# Side-chain swaps in a minibinder against a lipocalin-like protein

The target was a lipocalin-like domain-containing protein from Flavobacterium.

Target sequence: MKNAKLLLGLFAAAAIFSSCSGDDDAGSSTSAPLEGKWFYSKSGIAASGQEVLLDYDEHQSGCSKDYVEFVAGGVFNDVDYYTSECAFTNDASTWTRSGNTITIGTGANAEIATIVVLDNSTLKITSTDEEMPGAQFVSVYTRQ

Starting binder sequence: SPQALYRMYMSRVREMRRRLRRAGQPFELVKPFLRRLGDRLAKKTHDPEKAAALRAKMERFLQRVAAE

Predicted structure:
């Protein structure tokens, strides 16, 4: 069953490389480490040179913000808090990176995203979907 | 609560419609995004039956807004 769950979700992508296990490139949009936690901040679509983004306001009050996490070694975590007692779910998967392309998961259900911004405070990624020709999903995360 | 999640969904759908109208873009561009947003919200119920009911309710609302 093919899930079109490239998350709006669901490429609620994520978090720190523990600093770039190697050295960071001094490049522009991808020079900071990817590993570690990245907190949900905004999401939406881009089309025709315009972005339409909503603030992420689904965080559970009184808890950590929801986040994704890129763990060194290839574990991907997607963590949502859903009660006032901070119960949470984790939709765990795997990740790899080649240049500005991140792959979450494996096989036919793998999700592919492009890094547009990666600096010390912001991760912005995009992805496409056959149901949205001419548009991209956009997800923005912050380090804090 | 499912009711609070549904209210949040309705607010997000209407805000997205407003922003798309302002940008001169058709609402159809954002329906897949709004479906995925709904799926993420429904999962916060942590109950498959409640999630399925909430998704159905969200889809009906989305279709109603799309027809307006």

All structures and binding effects described here were predicted by computation, not measured.

## The two contact helices

The first mutant swapped P to W at position 32 and L to F at position 37, in the binder's second helix. P32 had rested against target E131 and M132, while L37 grazed target L8 and E58. Predicted binding strength was far lower than for the starting design, which remained the current lead. The mutant could not be placed reliably on the target, though two larger rings may have crowded the interface.

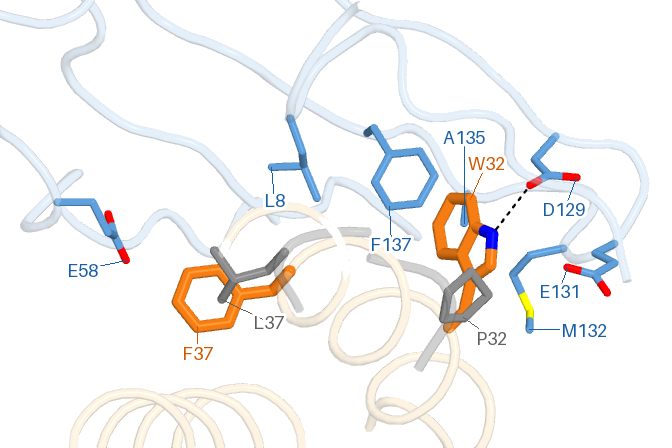
P to W at position 32 and L to F at position 37 near target E58, E131 and M132, with old side chains gray, new ones orange and target residues blue. Dashes in these pictures mark polar contacts in a single prediction; the text follows the consensus of the predictions, so the two can differ.

In the first helix, M to Y at position 8 accompanied E to Y at position 15. M8 had brushed target D57 and E58, and E15 had leaned on target L54. Relative to the current lead, this mutant was expected to bind far worse. No dependable bound structure emerged to explain why.

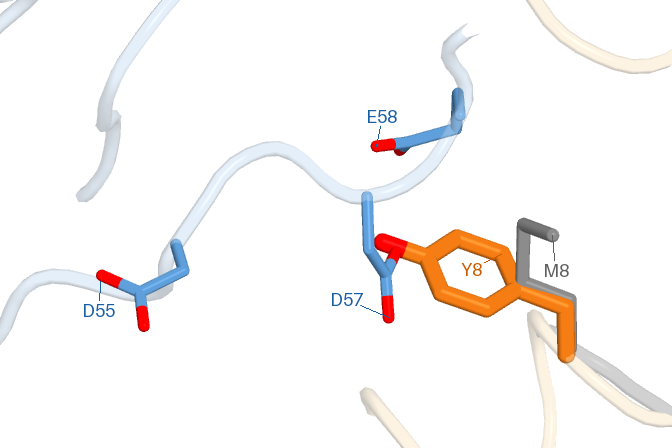
M to Y at position 8, overlaid on the earlier pose beside target D55, D57 and E58.

Next came F to Y at position 33 and R to Y at position 40. F33 had nestled among target L8, S43, G44, I45, L54 and F137, while R40 hydrogen-bonded to target Y40 and formed a salt bridge with target D78. The prediction was that binding fell sharply. The new contacts were uncertain, but losing a positive charge beside an aspartate was a plausible cause.

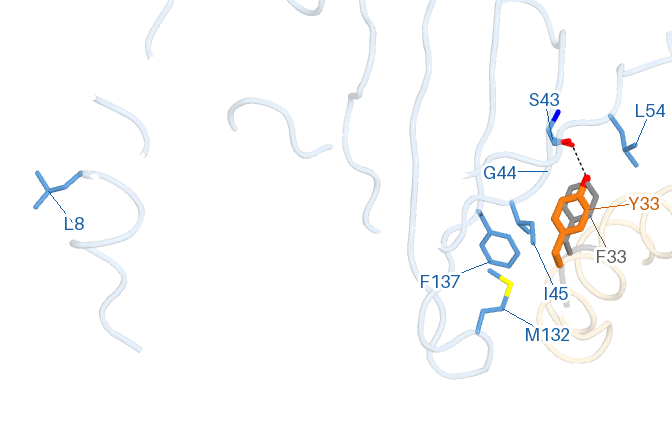
F to Y at position 33 among target S43, I45, L54 and F137.

Another mutant combined R to V at position 12 with L to R at position 29. R12 had touched target L54, hydrogen-bonded to the target's D55 backbone and paired with its D57; L29 had skimmed target I45, A47 and M132. Modelled binding was far weaker than for the current lead, with no trustworthy placement. Valine's inability to make those polar bonds, or the new charge near nonpolar residues, might have been responsible.

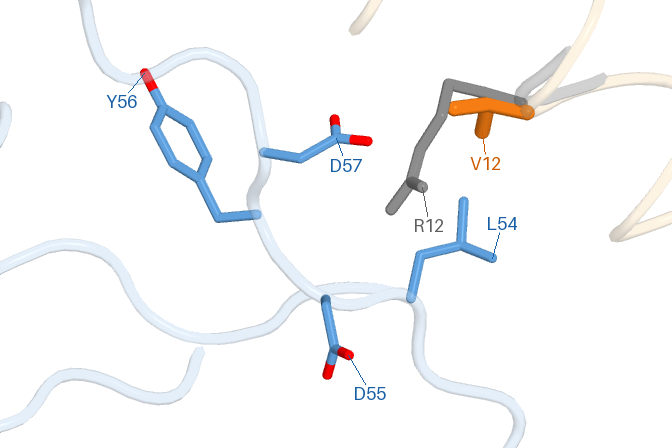
R to V at position 12, overlaid on the earlier pose beside target L54, D55 and D57.

## The first helix and the adjoining loop

R to K at position 12 was paired with Q to V at position 25. R12 had engaged target L54, D55 and D57, and Q25, in the loop, had hydrogen-bonded to target Q50. This mutant was predicted to bind far better and became the current lead. K12 preserved the arginine's contacts, while binder V25 and A23 both settled against target Q50. Snugger nonpolar packing there may have explained the gain, although neither swap was tested alone.

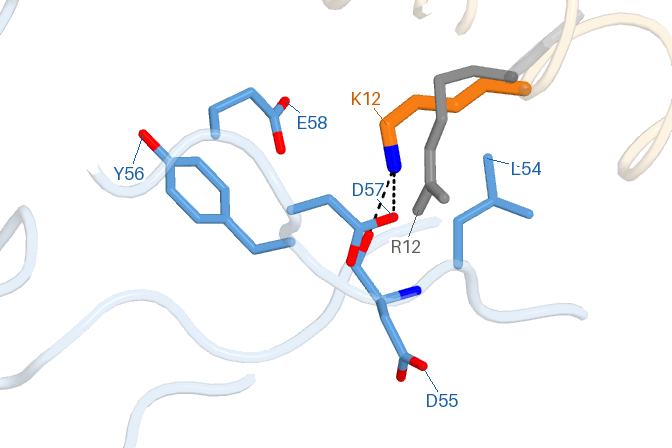
R to K at position 12 beside target L54, D55 and D57.

On that background came R to K at position 19 and V to A at position 30. R19 had lain against target V52 and hydrogen-bonded to the backbone of target L53; V30 had contacted target I45. Computed binding went up, and this mutant became the current lead. K19 kept both interactions, A30 only grazed target I45, and binder K12 added packing against target D57. The smaller side chains perhaps let the helices seat more comfortably.

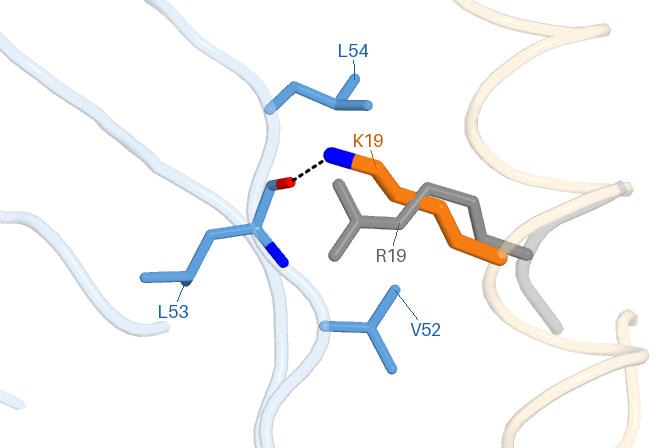
R to K at position 19 beside target V52, L53 and L54.

The next swaps were Y to F at position 9 and M to F at position 16. Y9 had lacked a stable contact, whereas M16 sat on target V52 and L54. Predicted binding strength was level with the current lead, so neither swap was kept. F16 also reached target G44, I45 and L53, but binder K12 shifted its packing from target L54 and D57 to E58, possibly offsetting that gain.

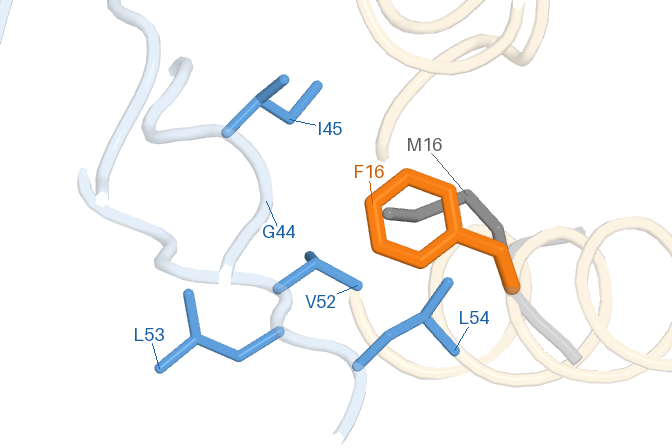
M to F at position 16 among target G44, I45, V52, L53 and L54.

## The second helix and the polar side of the site

One mutant carried K to G at position 43 and H to G at position 46. K43 had brushed target L6 and D91, and H46 had rested on target Y82. It was expected to bind about as well as the current lead, which stayed. G43 made no lasting contact, G46 scarcely reached target Y82, and binder R40 lost a salt bridge to target D80. Neither removed side chain appeared essential.

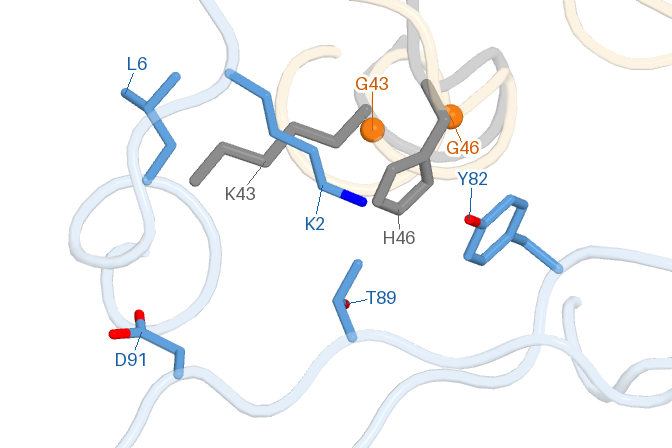
K to G at position 43 and H to G at position 46 near target L6, Y82 and D91.

K to R at position 12 was tried with K to R at position 43. K12 had engaged target L54, D55 and D57, while K43 skimmed target L6 and D91. Modelled binding was flat, and the lysines were retained. R12 reproduced the lysine's contacts, suggesting that either positive residue served. R43 formed a salt bridge with target D91, perhaps too exposed to water to add much.

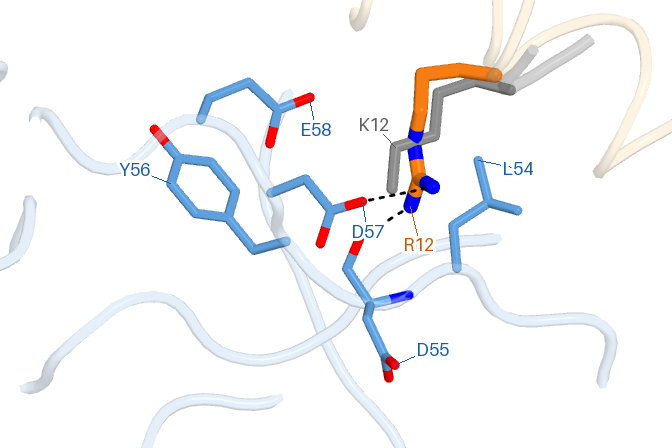
K to R at position 12 beside target L54, D55 and D57.

R to L at position 36 came with L to F at position 41. R36 had paired with target D129 and lain against target F137; L41 had contacted target E58. Computed binding strength roughly matched the current lead, which was kept. L36 retained only the contact with target F137, and F41 still met target E58. Binder R40 exchanged hydrogen bonds to target Y40 and Y56 for a salt bridge to target E58, which may have compensated.

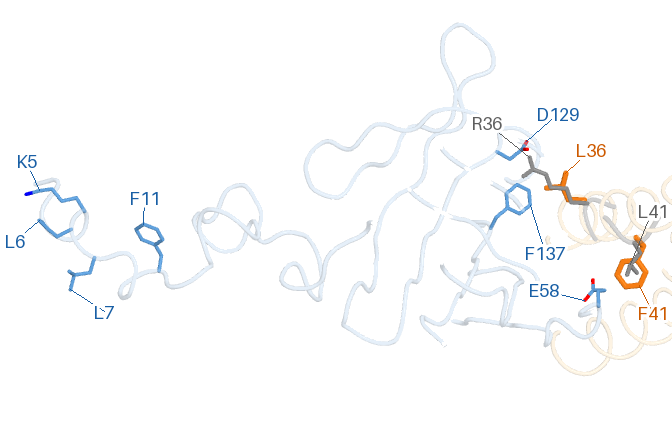
R to L at position 36 and L to F at position 41 near target E58, D129 and F137.

## The flanks of the second helix

The following mutant swapped L to Y at position 29 and D to L at position 39. L29 had lightly touched target I45, A47 and the loop from M132 to A135; D39 had no regular partner. It was predicted to bind about the same and was set aside. Y29 lay against target A47, M132, G134 and A135, and L39 reached target L8. These added contacts apparently contributed little.

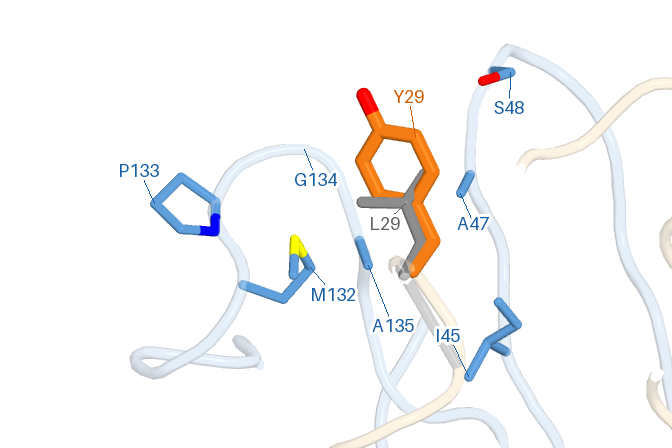
L to Y at position 29 near target A47, M132, G134 and A135.

D to M at position 39 was then joined by L to K at position 41. Of the old residues, only L41 had a steady contact, with target E58. Predicted binding held flat, leaving the current lead in place. M39 met target N3 and L6, and K41 formed salt bridges with target D57 and E58. Binder K12 lost its own bridge to target D57, so the lysines may have competed for one charge.

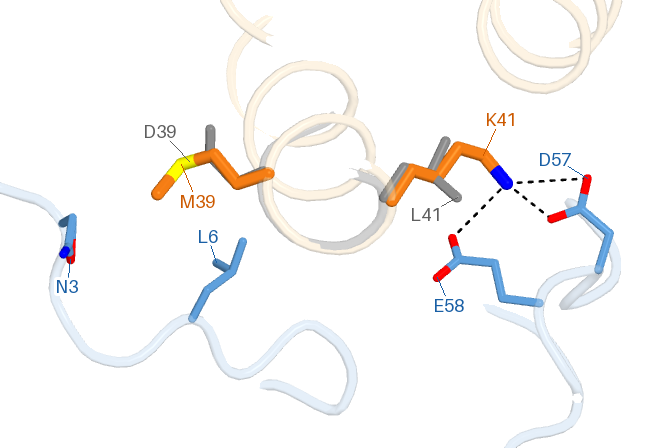
L to K at position 41 and D to M at position 39 near target N3, L6, D57 and E58.

L to Y at position 29 returned alongside K to F at position 43. L29 had loosely contacted the region around target A47 and M132, and K43 had grazed target L6 and D91. Modelled affinity was level with the current lead, and neither swap advanced. Y29 touched target A47, M132 and A135, F43 met target N3 and A4, and binder R40 lost its hydrogen bond to target Y40. Peripheral packing again seemed to bring no net benefit.

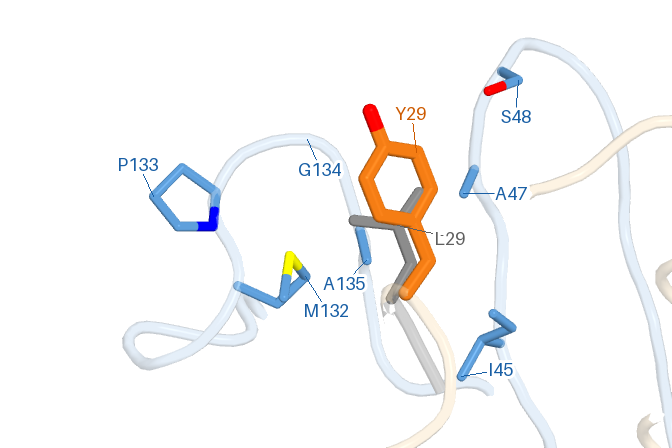
L to Y at position 29 beside target A47, M132 and A135.

## The target-facing side of the helices

R to I at position 36 was combined with K to L at position 44. R36 had engaged target D129 and F137. K44 had formed salt bridges with target D66 and D80 and hydrogen bonds to the backbone of target E58 and Y81. This mutant was expected to bind worse than the current lead. I36 contacted target K5, L6 and F137, while L44 merely brushed target D80 and Y82. Since leucine had been tolerated at position 36, losing the lysine's polar network was the likelier cause.

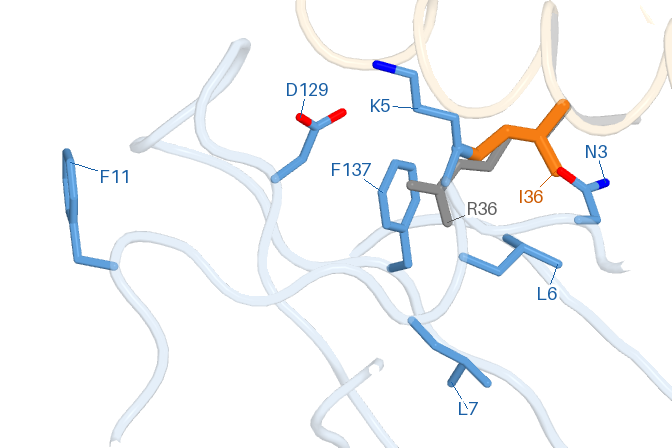
R to I at position 36 near target K5, L6, D129 and F137.

F to Y at position 33 reappeared with L to V at position 41. F33 had sat among target S43, G44, I45, L54 and F137, and L41 against target E58. Computed binding was essentially unchanged, and the current lead stood. Both new residues kept that packing, and Y33 added hydrogen bonds to target S43. This suggested that the earlier sharp loss owed more to replacing binder R40, although the backgrounds differed.

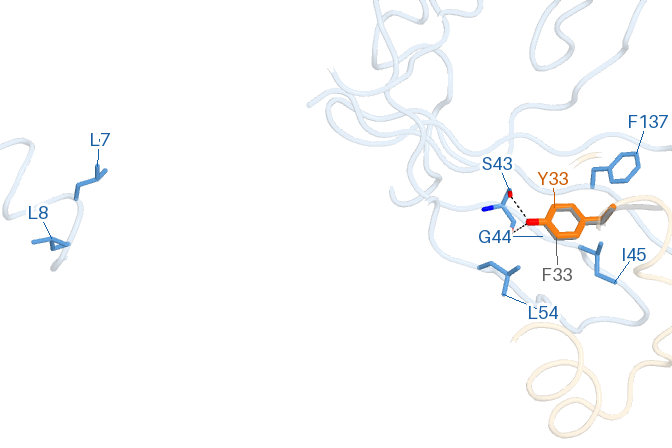
F to Y at position 33 beside target S43, G44, I45, L54 and F137.

K to S at position 19 accompanied L to Y at position 37. K19 had held target V52 and the L53 backbone, while L37 skimmed target L54 and E58. Predicted binding strength was lower than for the current lead. S19 lost the backbone bond; Y37 hydrogen-bonded to target E58, but binder F33 lost contact with target L54. Serine's short reach, crowding by tyrosine, or both could have been responsible.

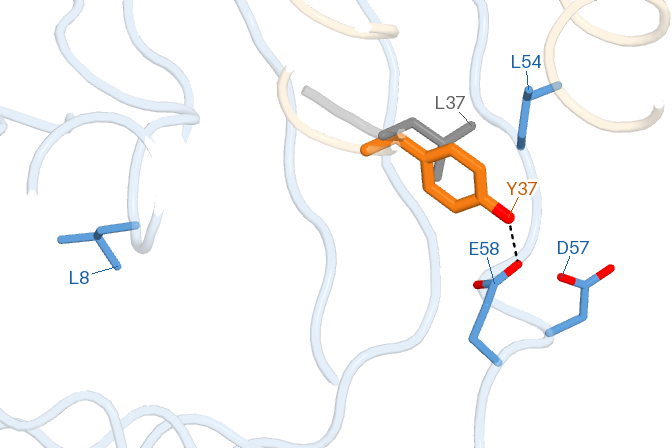
L to Y at position 37 near target L54, D57 and E58.

V to N at position 25 was paired with L to W at position 37. V25 had rested on target Q50, and L37 had lightly touched target L54 and E58. Relative to the current lead, the mutant was modelled to bind worse. W37 contacted target L54, Y56 and E58, but neither N25 nor binder A23 lay against target Q50. Loosening the loop, or adding bulk at position 37, probably outweighed the new contacts.

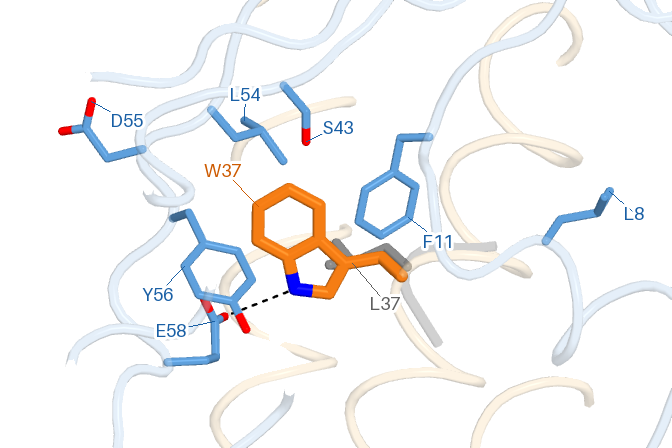
L to W at position 37 among target L54, Y56 and E58.

## The rim and outer surface

R to A at position 21 was tried with H to G at position 46. R21 had no persistent contact, and H46 had leaned on target Y82. Predicted binding was flat, so the current lead remained. A21 stayed clear of the target, G46 only grazed target Y82, and binder R40 added packing against target D80. The histidine again appeared dispensable.

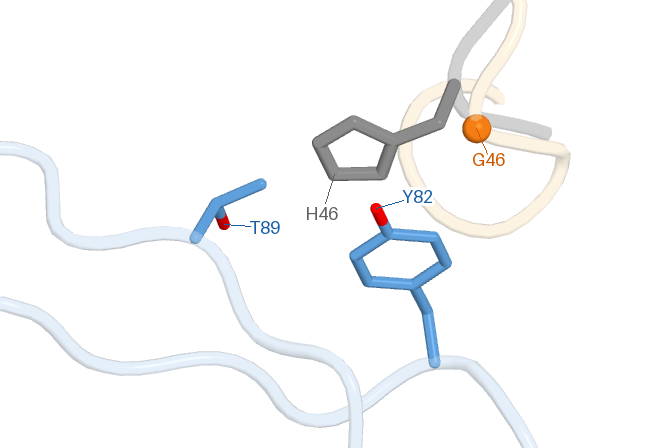
H to G at position 46 near target Y82 and T89.

K to R at position 43 came with K to S at position 57, in the third helix. K43 had brushed target L6 and D91, while K57 lacked a steady partner. Computed binding strength was level with the current lead, and neither swap was kept. R43 skimmed target N3, A4 and K5, and S57 remained uninvolved, suggesting that both positions were peripheral.

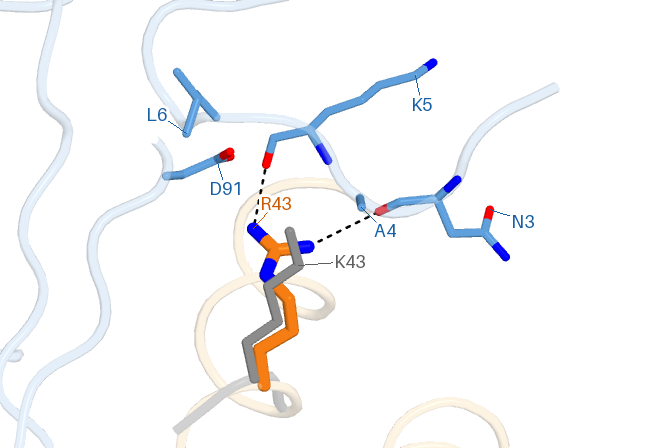
K to R at position 43 near target N3, A4, K5 and D91.

## The whole interface

The best design overall carried R to K at position 12, R to K at position 19, Q to V at position 25 and V to A at position 30. It was predicted to bind far better than the start, with a confidently modelled interface.

Final binder sequence: SPQALYRMYMSKVREMRRKLRRAGVPFELAKPFLRRLGDRLAKKTHDPEKAAALRAKMERFLQRVAAE

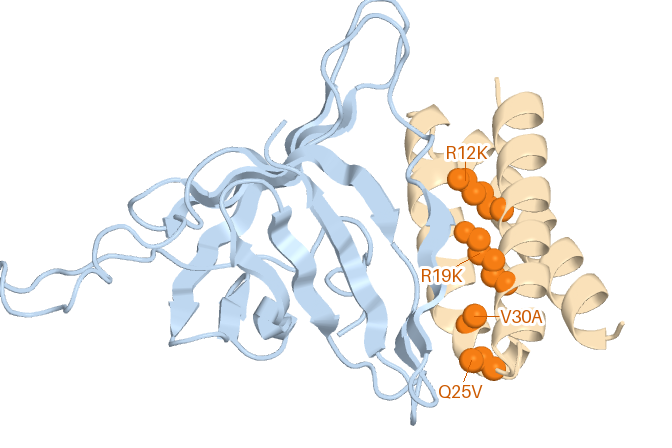
The final complex, with the target pale blue, the binder pale orange and side chains that differ from the start as orange spheres.

Along the target's stretch from Q50 to D57, the predictions favored nonpolar packing supported by long, positive side chains. Binder M16 and L20 covered target V52, and the small A23 and V25 met target Q50. Lysine or arginine at position 12 paired with target D57, while lysine at position 19, introduced together with alanine at position 30, hydrogen-bonded to the target's backbone.

On the second helix, they favored an aromatic ring at position 33, among target I45, L54 and F137, and positive hydrogen-bond donors at positions 40 and 44, facing target D66, D78 and D80. Positions 39, 41, 43 and 46 tolerated change, but extra contacts at the rim brought no predicted gain.

The predictions argued against removing the positive charge at positions 12, 19, 40 or 44, placing a polar amide at position 25, or putting an aromatic ring at position 37. Rings at positions 8, 15 and 32 were also suspect. Because every mutant carried two swaps, each of these preferences remained an inference.